Design review of a minibinder against a type I restriction-modification specificity protein

The target was a bacterial type I restriction-modification DNA specificity domain-containing protein, possibly a single domain of it: MSWADRNLGELCSLITDGKHGDCKNEEGSGFFFISCKDVKDGRLNYDNARQIVRTDFAETHRRTDLKPGDVLLTNSGTIGRLAIAPDDDKTERTTFQKSVAVLKPIRELITPHFLYYKLAAENTRLINSAGGAAQKNLLLGELRRFSIRIPPIAMQCSITSTLSAYDDLIENNRRRIQLLEQGARLLYKEWL

The starting design was a 63-residue minibinder: PHEKIEKFLEKYVDDDDDDDNDDLLNIVFTILKKYYKELKNDESFKILMKYLYKKYKGKDIKF

Predicted starting complex, target first:
């Protein structure tokens, strides 16, 4: 079994960034506009994400077309934050600022989770590749040329399968914590 | 899931390609360290990480 060097541009059907310029806010619209602050620890945080008017969303979404399994990477501001777009109804109503890049994996070459794992493992090298003396940016061209070593797809699936068991464990722990918090709130209400 | 990761690493780390081993171990430990933030109160997970780190890195891990 042999790992081989491949450029991200060869492994992804699209690598692009979000909106250049601003969008009009519309609280409660259900159309989300993600920036660097919303990308952390493999996840998109929607709690304080901007919501924008439908027409501004549609303009950028036409190009970015976020799908479950797409990998998001912050390419300016705080460079190197990563997330995977969730299998969630919010994903199709999400676009992002130019400081966020989307990488759409070609599933025959690299799986979404393996791409995420590998970019997380290469994070220091990725951040160090950013140009600019006064303001660091990871240019889309540099990102497309960024080389990673990847194994055959079968090995990628084995790695993902092995690690995903811990995703299940974490989700079960969160569910248990939520149930304990609900129980604590009910007891607290009875005492007050 | 602990037995799975132990058996997985025993199967794939003992081959002759040190670069492939280094790439695999870098992914596994990077991701397990991220999971530690969520599992730091799980004693069996901490025991697993100590075991794997000692076995494949030759050191004792400190959290």
């Amino acid at each position: 079994m042999s790992w081989a060097d491949r450029n991200l541009g060869e492994l992804c059907s699209l690598i692009t960034d979000g909106k250049h310029g601003d969008c009009k806010n519309e609280e409660g619209s259900g159309f989300f506009f993600i920036s660097c602050k919303d990308v952390k620890d493999g996840r998109l945080n929607y709690d304080n994400a901007r919501q924008i008017v439908r027409t501004d969303f549609a303009e950028t979404h036409r190009r970015t077309d976020l799908k479950p399994g797409d990998v998001l990477l912050t390419n300016s501001g705080t460079i190197g934050r990563l997330a995977i777009a969730p299998d969630d109804d919010k994903t199709e109503r999400t676009t992002f600022q130019k400081s966020v890049a989307v990488l759409k994996p070609i599933r025959e070459l690299i799986t979404p989770h393996f791409l995420y794992y590998k970019l997380a493992a290469e994070n220091t090298r990725l951040i160090n590749s950013a140009g600019g003396a006064a303001q660091k940016n990871l240019l889309l061209g540099e990102l497309r040329r960024f080389s990673i070593r990847i194994p055959p797809i079968a090995m990628q699936c084995s790695i993902t399968s092995t690690l995903s068991a811990y995703d299940d464990l974490i989700e079960n722990n969160r569910r248990r914590i939520q149930l304990l918090e609900q129980g604590a709130r009910l007891l607290y209400k009875e005492w007050l | 899931p602990h037995e799975k990761i132990e058996k997985f690493l025993e199967k794939y780390v003992d081959d002759d390609d040190d670069d492939d081993n280094d790439d695999l171990l870098n992914i596994v430990f990077t991701i397990l360290k991220k999971y530690y933030k969520e599992l730091k109160n799980d004693e069996s997970f901490k025991i697993l990480m100590k075991y794997l780190y000692k076995k494949y890195k030759g050191k004792d891990i400190k959290f």

The site was largely helical. One stretch of the target ran from M155 through I159, T162 and Y166 to I170, and another from F114 to E122, with W3, D41 and R149 alongside. The binder's first helix lay against target M155 to Y166, its second crossed the site, and its third touched target Y166. All structures and binding effects described here were computed, not measured.

Mutant 1. With H2R, in the binder's first helix, predicted affinity fell relative to the starting design. The histidine had packed against target Y166 and hydrogen-bonded to it, whereas arginine bonded only through its backbone, suggesting that the long, flexible side chain was a poorer partner. Binder K37 also lost its salt bridge to target D41.

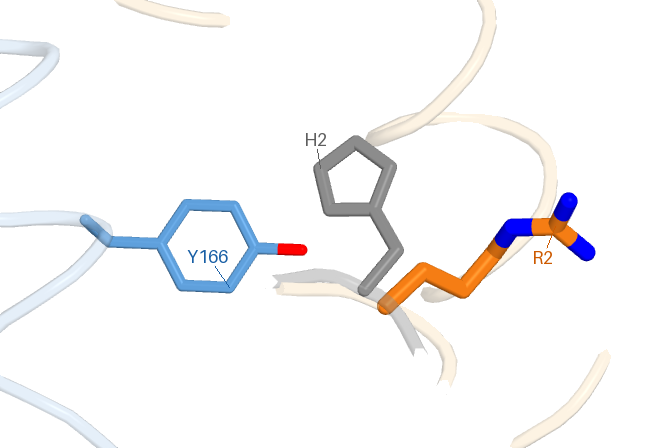
H2R beside target Y166, with the old side chain in gray, the new one in orange and the target in blue. In every panel, a dashed line is a polar contact in that particular model; the text follows the consensus of the predictions, so the two can differ.

Mutant 2. K4W in the first helix and K37R in the second together lowered computed binding. The lysine at position 4 had only grazed target T162, while tryptophan lay against T162, A165 and Y166. However, binder P1 lost contact with target Y166, and R37 did not keep the salt bridge to target D41. Either substitution could have been responsible.

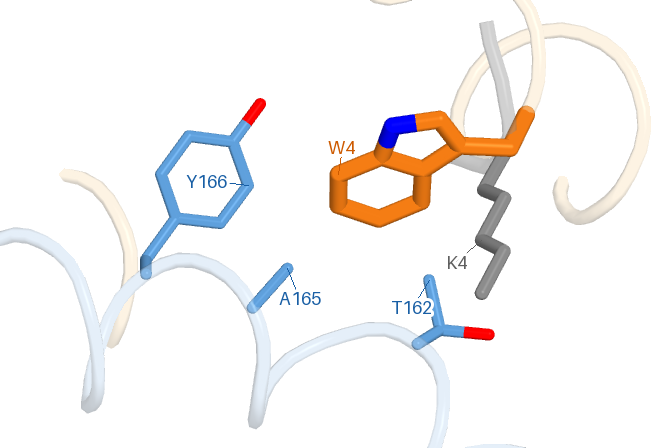
K4W with target T162, A165 and Y166.

Mutant 3. D20H, in the second helix, was predicted to boost binding. Aspartate had packed on target W3 and formed a salt bridge with R149. Histidine gave up that bridge but packed on target M1 and W3 and hydrogen-bonded to W3, so a polar ring may have suited this corner. Binder D23 also lost both an unfavorable approach to target E122 and a salt bridge to K118. This became the best design so far.

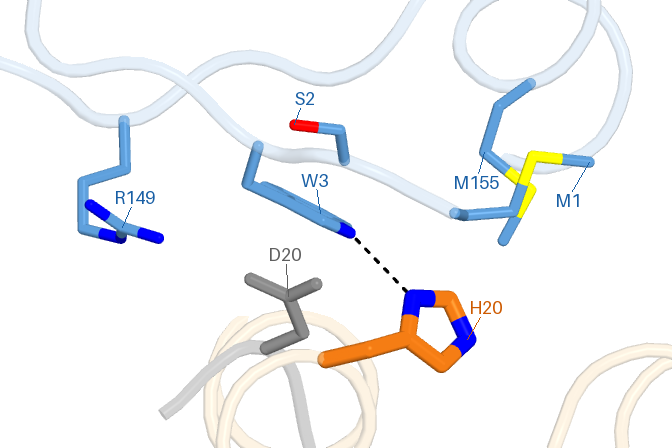
D20H among target M1, S2, W3, R149 and M155.

Mutant 4. Combining P1M at the binder's tip with L24F in the second helix made predicted affinity fall sharply. Methionine touched target A165 and Y166 as proline had, and phenylalanine added target M155 to leucine's contacts with W3 and I159. Binder K4 lost a hydrogen bond to the backbone of target S161, but the contacts did not explain so large a drop.

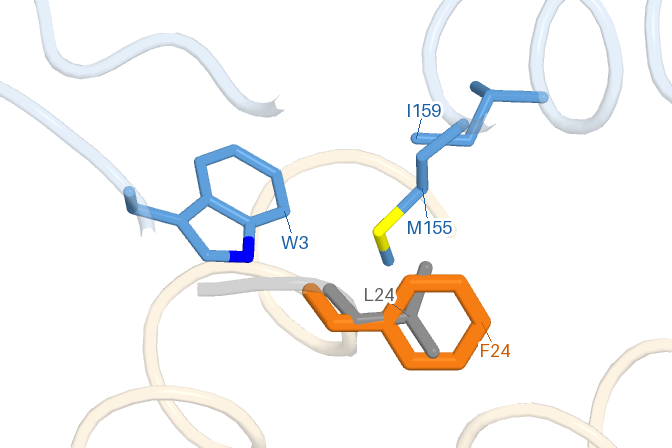
L24F with target W3, M155 and I159.

Mutant 5. Computed binding went up with I31Q in the second helix and F45L in the third. Glutamine kept isoleucine's contacts with target Y117 and L163 but left A120 and A121, while leucine packed on target Y166 as phenylalanine had. Binder D23 regained its salt bridge to target K118, and binder N26 hydrogen-bonded to the backbone of target A121. Better seating of the helix was a possible cause, though neither substitution could be credited alone. Both were carried forward in the best design so far.

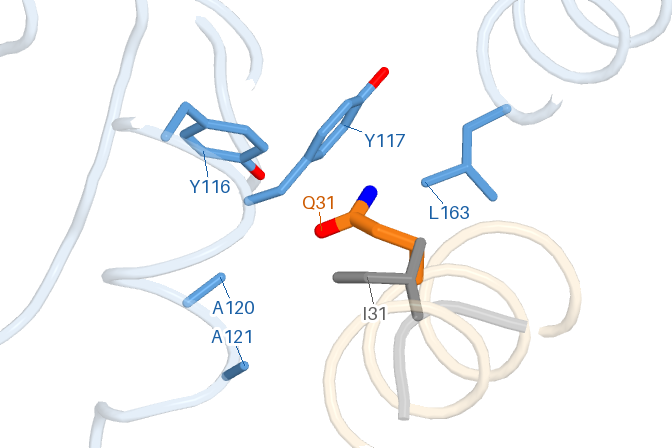
I31Q among target Y116, Y117, A120, A121 and L163.

Mutant 6. E38L, late in the second helix, left predicted affinity about the same. Glutamate had paired with target R43 and packed on I170; leucine packed on D41 and I170. Binder K34 gained a hydrogen bond to target Y116 and no longer sat near the like charge of R43, perhaps offsetting the lost salt bridge. The substitution was not kept.

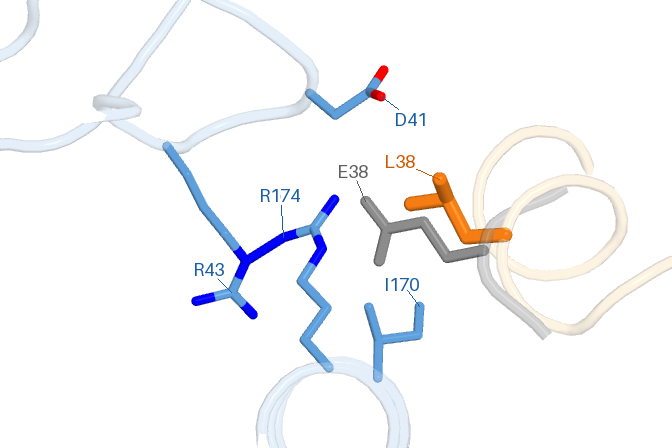
E38L with target D41, R43, I170 and R174.

Mutant 7. The reversion H20D, paired with L24F, was predicted to diminish binding. Aspartate recovered the salt bridge to target R149 but lost histidine's contact with M1 and hydrogen bond to W3. Phenylalanine reached target W3 as well as M155 and I159. Binder D23 again approached target E122, and that repulsion may have contributed.

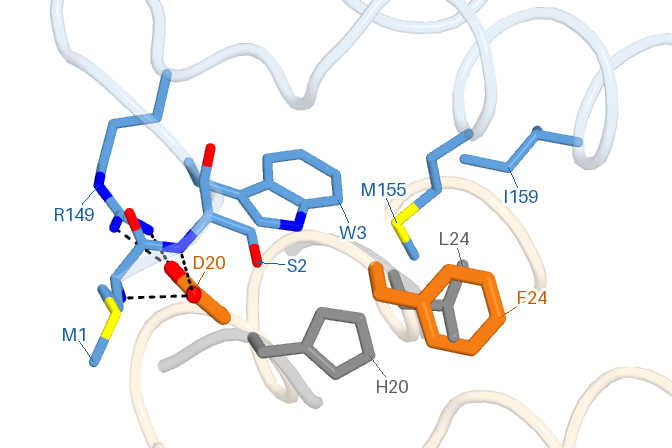
H20D and L24F among target M1, S2, W3, R149, M155 and I159.

Mutant 8. Computed binding held steady with H2N, which was not adopted. Asparagine kept the hydrogen bond to target Y166 without histidine's packing. Alongside the arginine result, this suggested that a compact hydrogen-bonding side chain was sufficient.

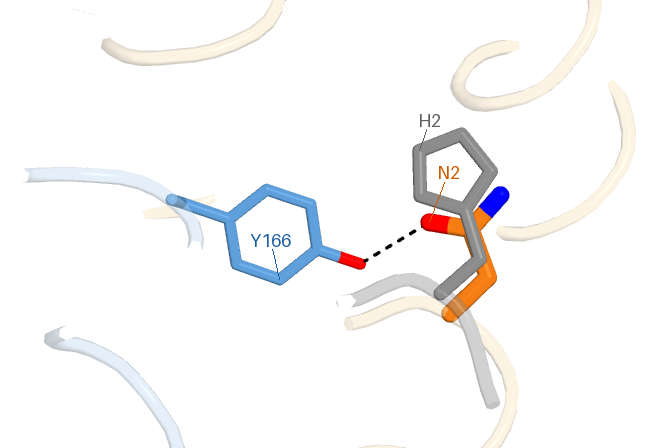
H2N beside target Y166.

Mutant 9. F8L, in the first helix, made little difference to predicted affinity. Leucine covered target S158, I159 and T162 just as phenylalanine had, so this patch apparently needed no aromatic ring. Binder K4 lost its hold on target S161 and T162 without evident net cost. The best design so far kept F8.

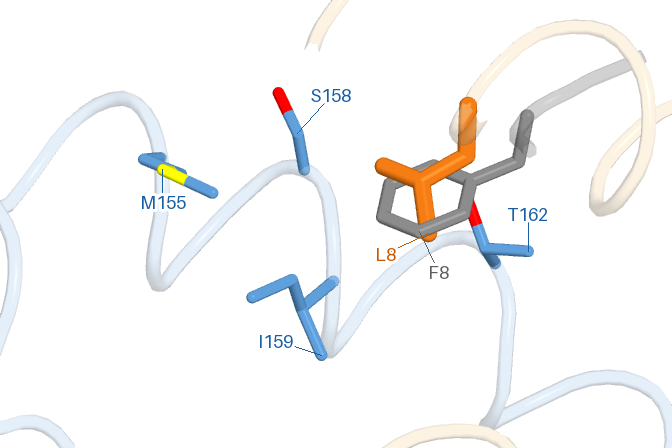
F8L with target M155, S158, I159 and T162.

Mutant 10. When F8L was combined with L24F, computed binding was again essentially unchanged, and neither was kept. L8 preserved phenylalanine's contacts, and F24 added target W3 to M155 and I159. Phenylalanine at position 24 was therefore tolerable in this setting, although its extra contact brought no predicted gain.

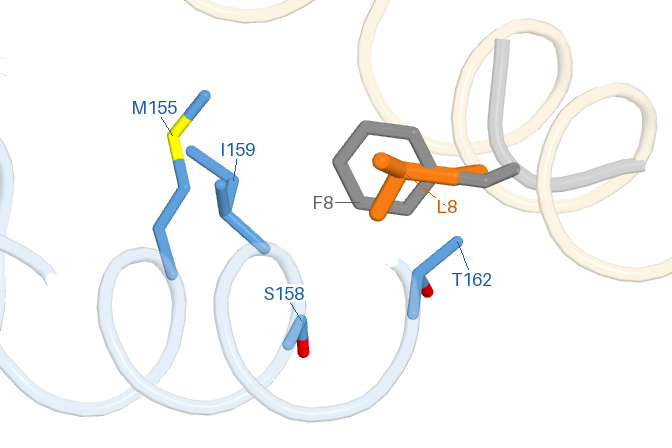
F8L, from the double mutant, with target M155, S158, I159 and T162.

Mutant 11. Predicted affinity fell with Q31Y and Y35R, a helical turn apart. Binder Y35 had packed on target Y166, D167 and I170 and hydrogen-bonded to D167 and the L163 backbone. Arginine kept the I170 contact and formed a salt bridge with D167, while the new Y31 took over the hydrogen bonds and reached Y166. Binder T30 lost target A120, and binder E38 lost its bridge to target R43, so the bulky pair may have shifted the helix.

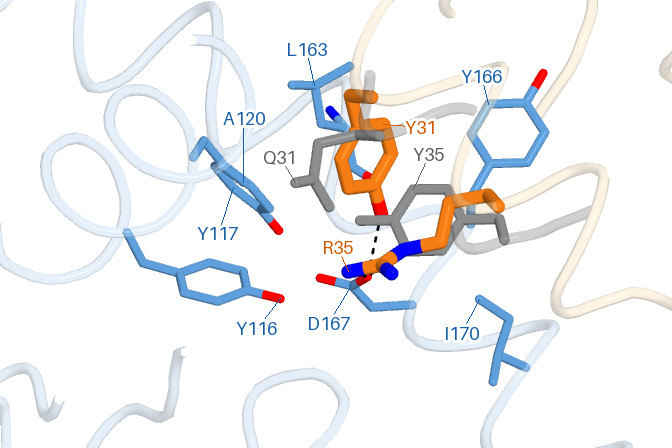
Q31Y and Y35R among target Y116, Y117, A120, L163, Y166, D167 and I170.

Mutant 12. H2F was predicted to diminish binding. Phenylalanine packed on target Y166 like histidine but could not hydrogen-bond to it, and binder L45 lost contact with the same tyrosine. Taken with arginine and asparagine, this implied that the side-chain hydrogen bond mattered more than ring packing.

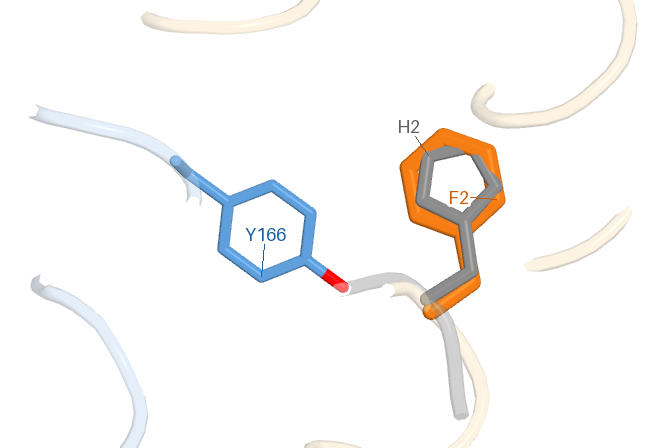
H2F beside target Y166.

Mutant 13. With Y35T, computed binding stayed level. Threonine still packed on target Y166 and I170 but lost tyrosine's hydrogen bonds to D167 and the L163 backbone. Binder Q31 picked them up, which probably cushioned the change. The best design so far retained Y35.

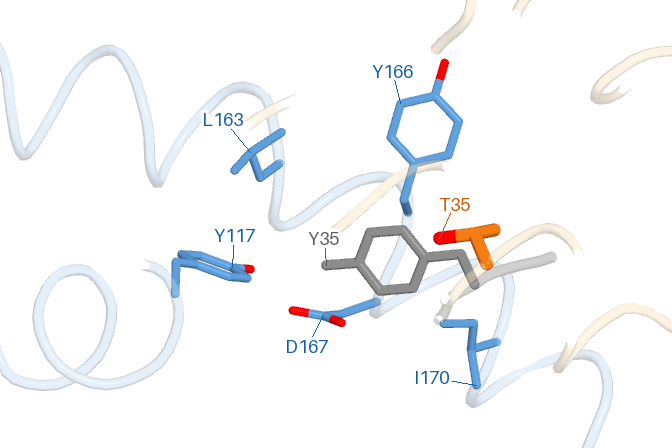
Y35T among target Y117, L163, Y166, D167 and I170.

Mutant 14. Computed binding went down with T30L, midway along the second helix. Both side chains lay on target A120 and A121, but with leucine, binder N26 lost its hydrogen bond to the A121 backbone and binder I27 shifted from target K118 to Y117. The larger side chain may have pushed the helices apart where they fitted closely.

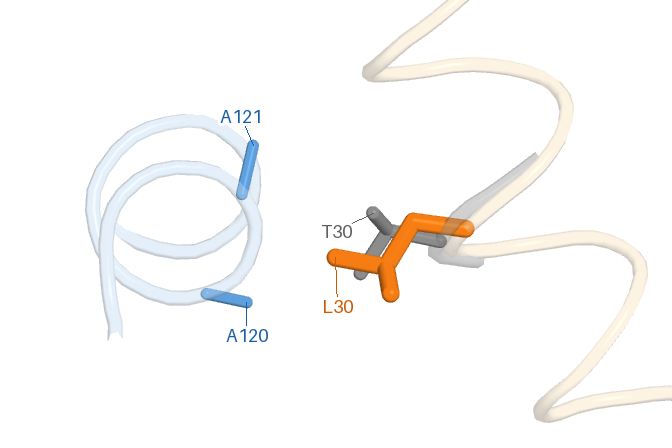
T30L against target A120 and A121.

Mutant 15. L32I, also in the second helix, lowered predicted affinity. Leucine had packed on target Y166, whereas isoleucine made no lasting contact with the target. Branching nearer the backbone probably left it unable to reach the ring in the same way.

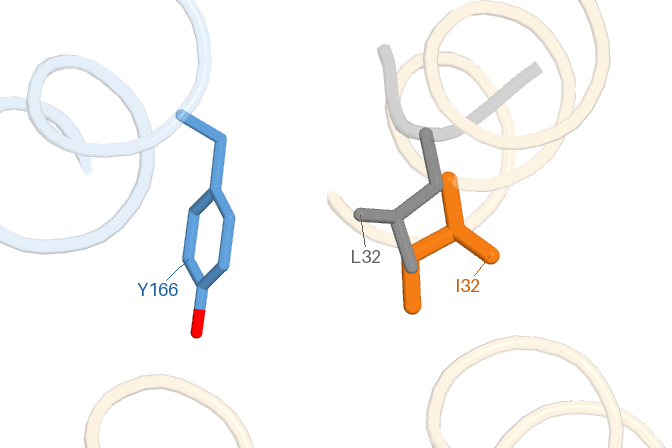
L32I near target Y166.

Mutant 16. P1M with H20D produced no clear change in predicted affinity and was not kept. Methionine retained proline's packing on target A165 and Y166 but not its backbone hydrogen bond to Y166. Aspartate exchanged histidine's contact with target M1 for the R149 salt bridge, while packing on W3 and hydrogen-bonding to its backbone. Histidine's advantage thus seemed to depend on context, and the contacts did not show why the reversion cost so little here.

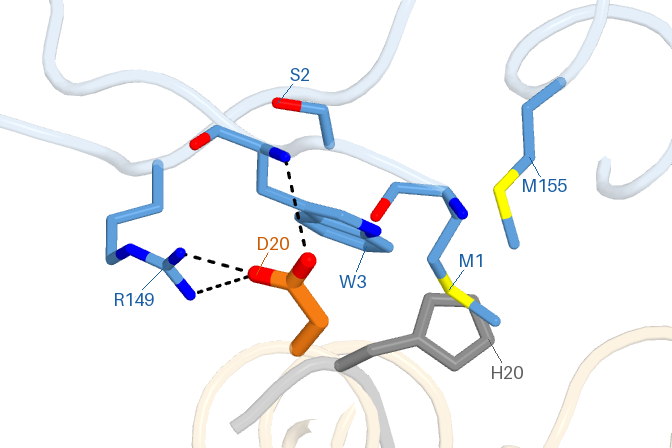
H20D, made alongside P1M, among target M1, S2, W3, R149 and M155.

The best design overall was mutant 5, carrying D20H, I31Q and F45L. It had a confidently modelled interface and far better predicted binding than the start: PHEKIEKFLEKYVDDDDDDHNDDLLNIVFTQLKKYYKELKNDESLKILMKYLYKKYKGKDIKF

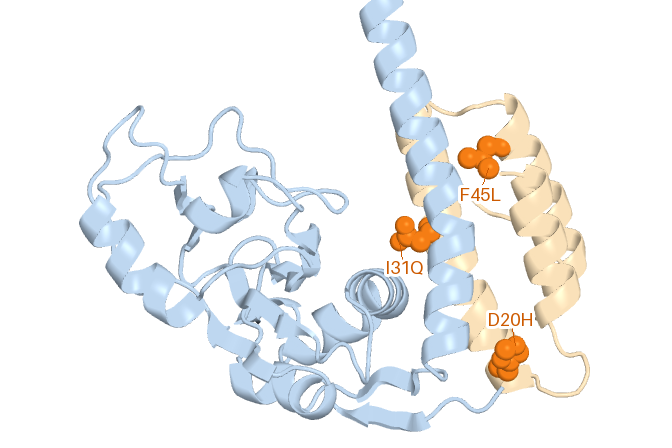
The final complex, with the target in pale blue, the binder in pale orange and side chains that differ from the start as orange spheres.

The predictions favored a binder that surrounded target Y166, with a compact hydrogen-bonding side chain, histidine or asparagine, at position 2, leucine at 32, and further packing from binder P1, I5, Y35 and L45. Nonpolar residues at 8 and 24 covered the surface around target I159, with leucine or phenylalanine acceptable at 8. Histidine at 20 was generally preferred beside target M1 and W3, where binder I27 also packed and binder D23 paired with target K118 and R149. Small T30 suited target A120 and A121. Glutamine at 31 was favored together with L45, and it could replace Y35 as the hydrogen-bond partner of target D167 and the L163 backbone.

The predictions argued against arginine or phenylalanine at 2, leucine at 30 and isoleucine at 32, and against the pairs K4W with K37R, Q31Y with Y35R, H20D with L24F, and especially P1M with L24F. Larger side chains that added contacts did not reliably improve computed binding, and the salt bridges from binder positions 20 and 38 appeared dispensable.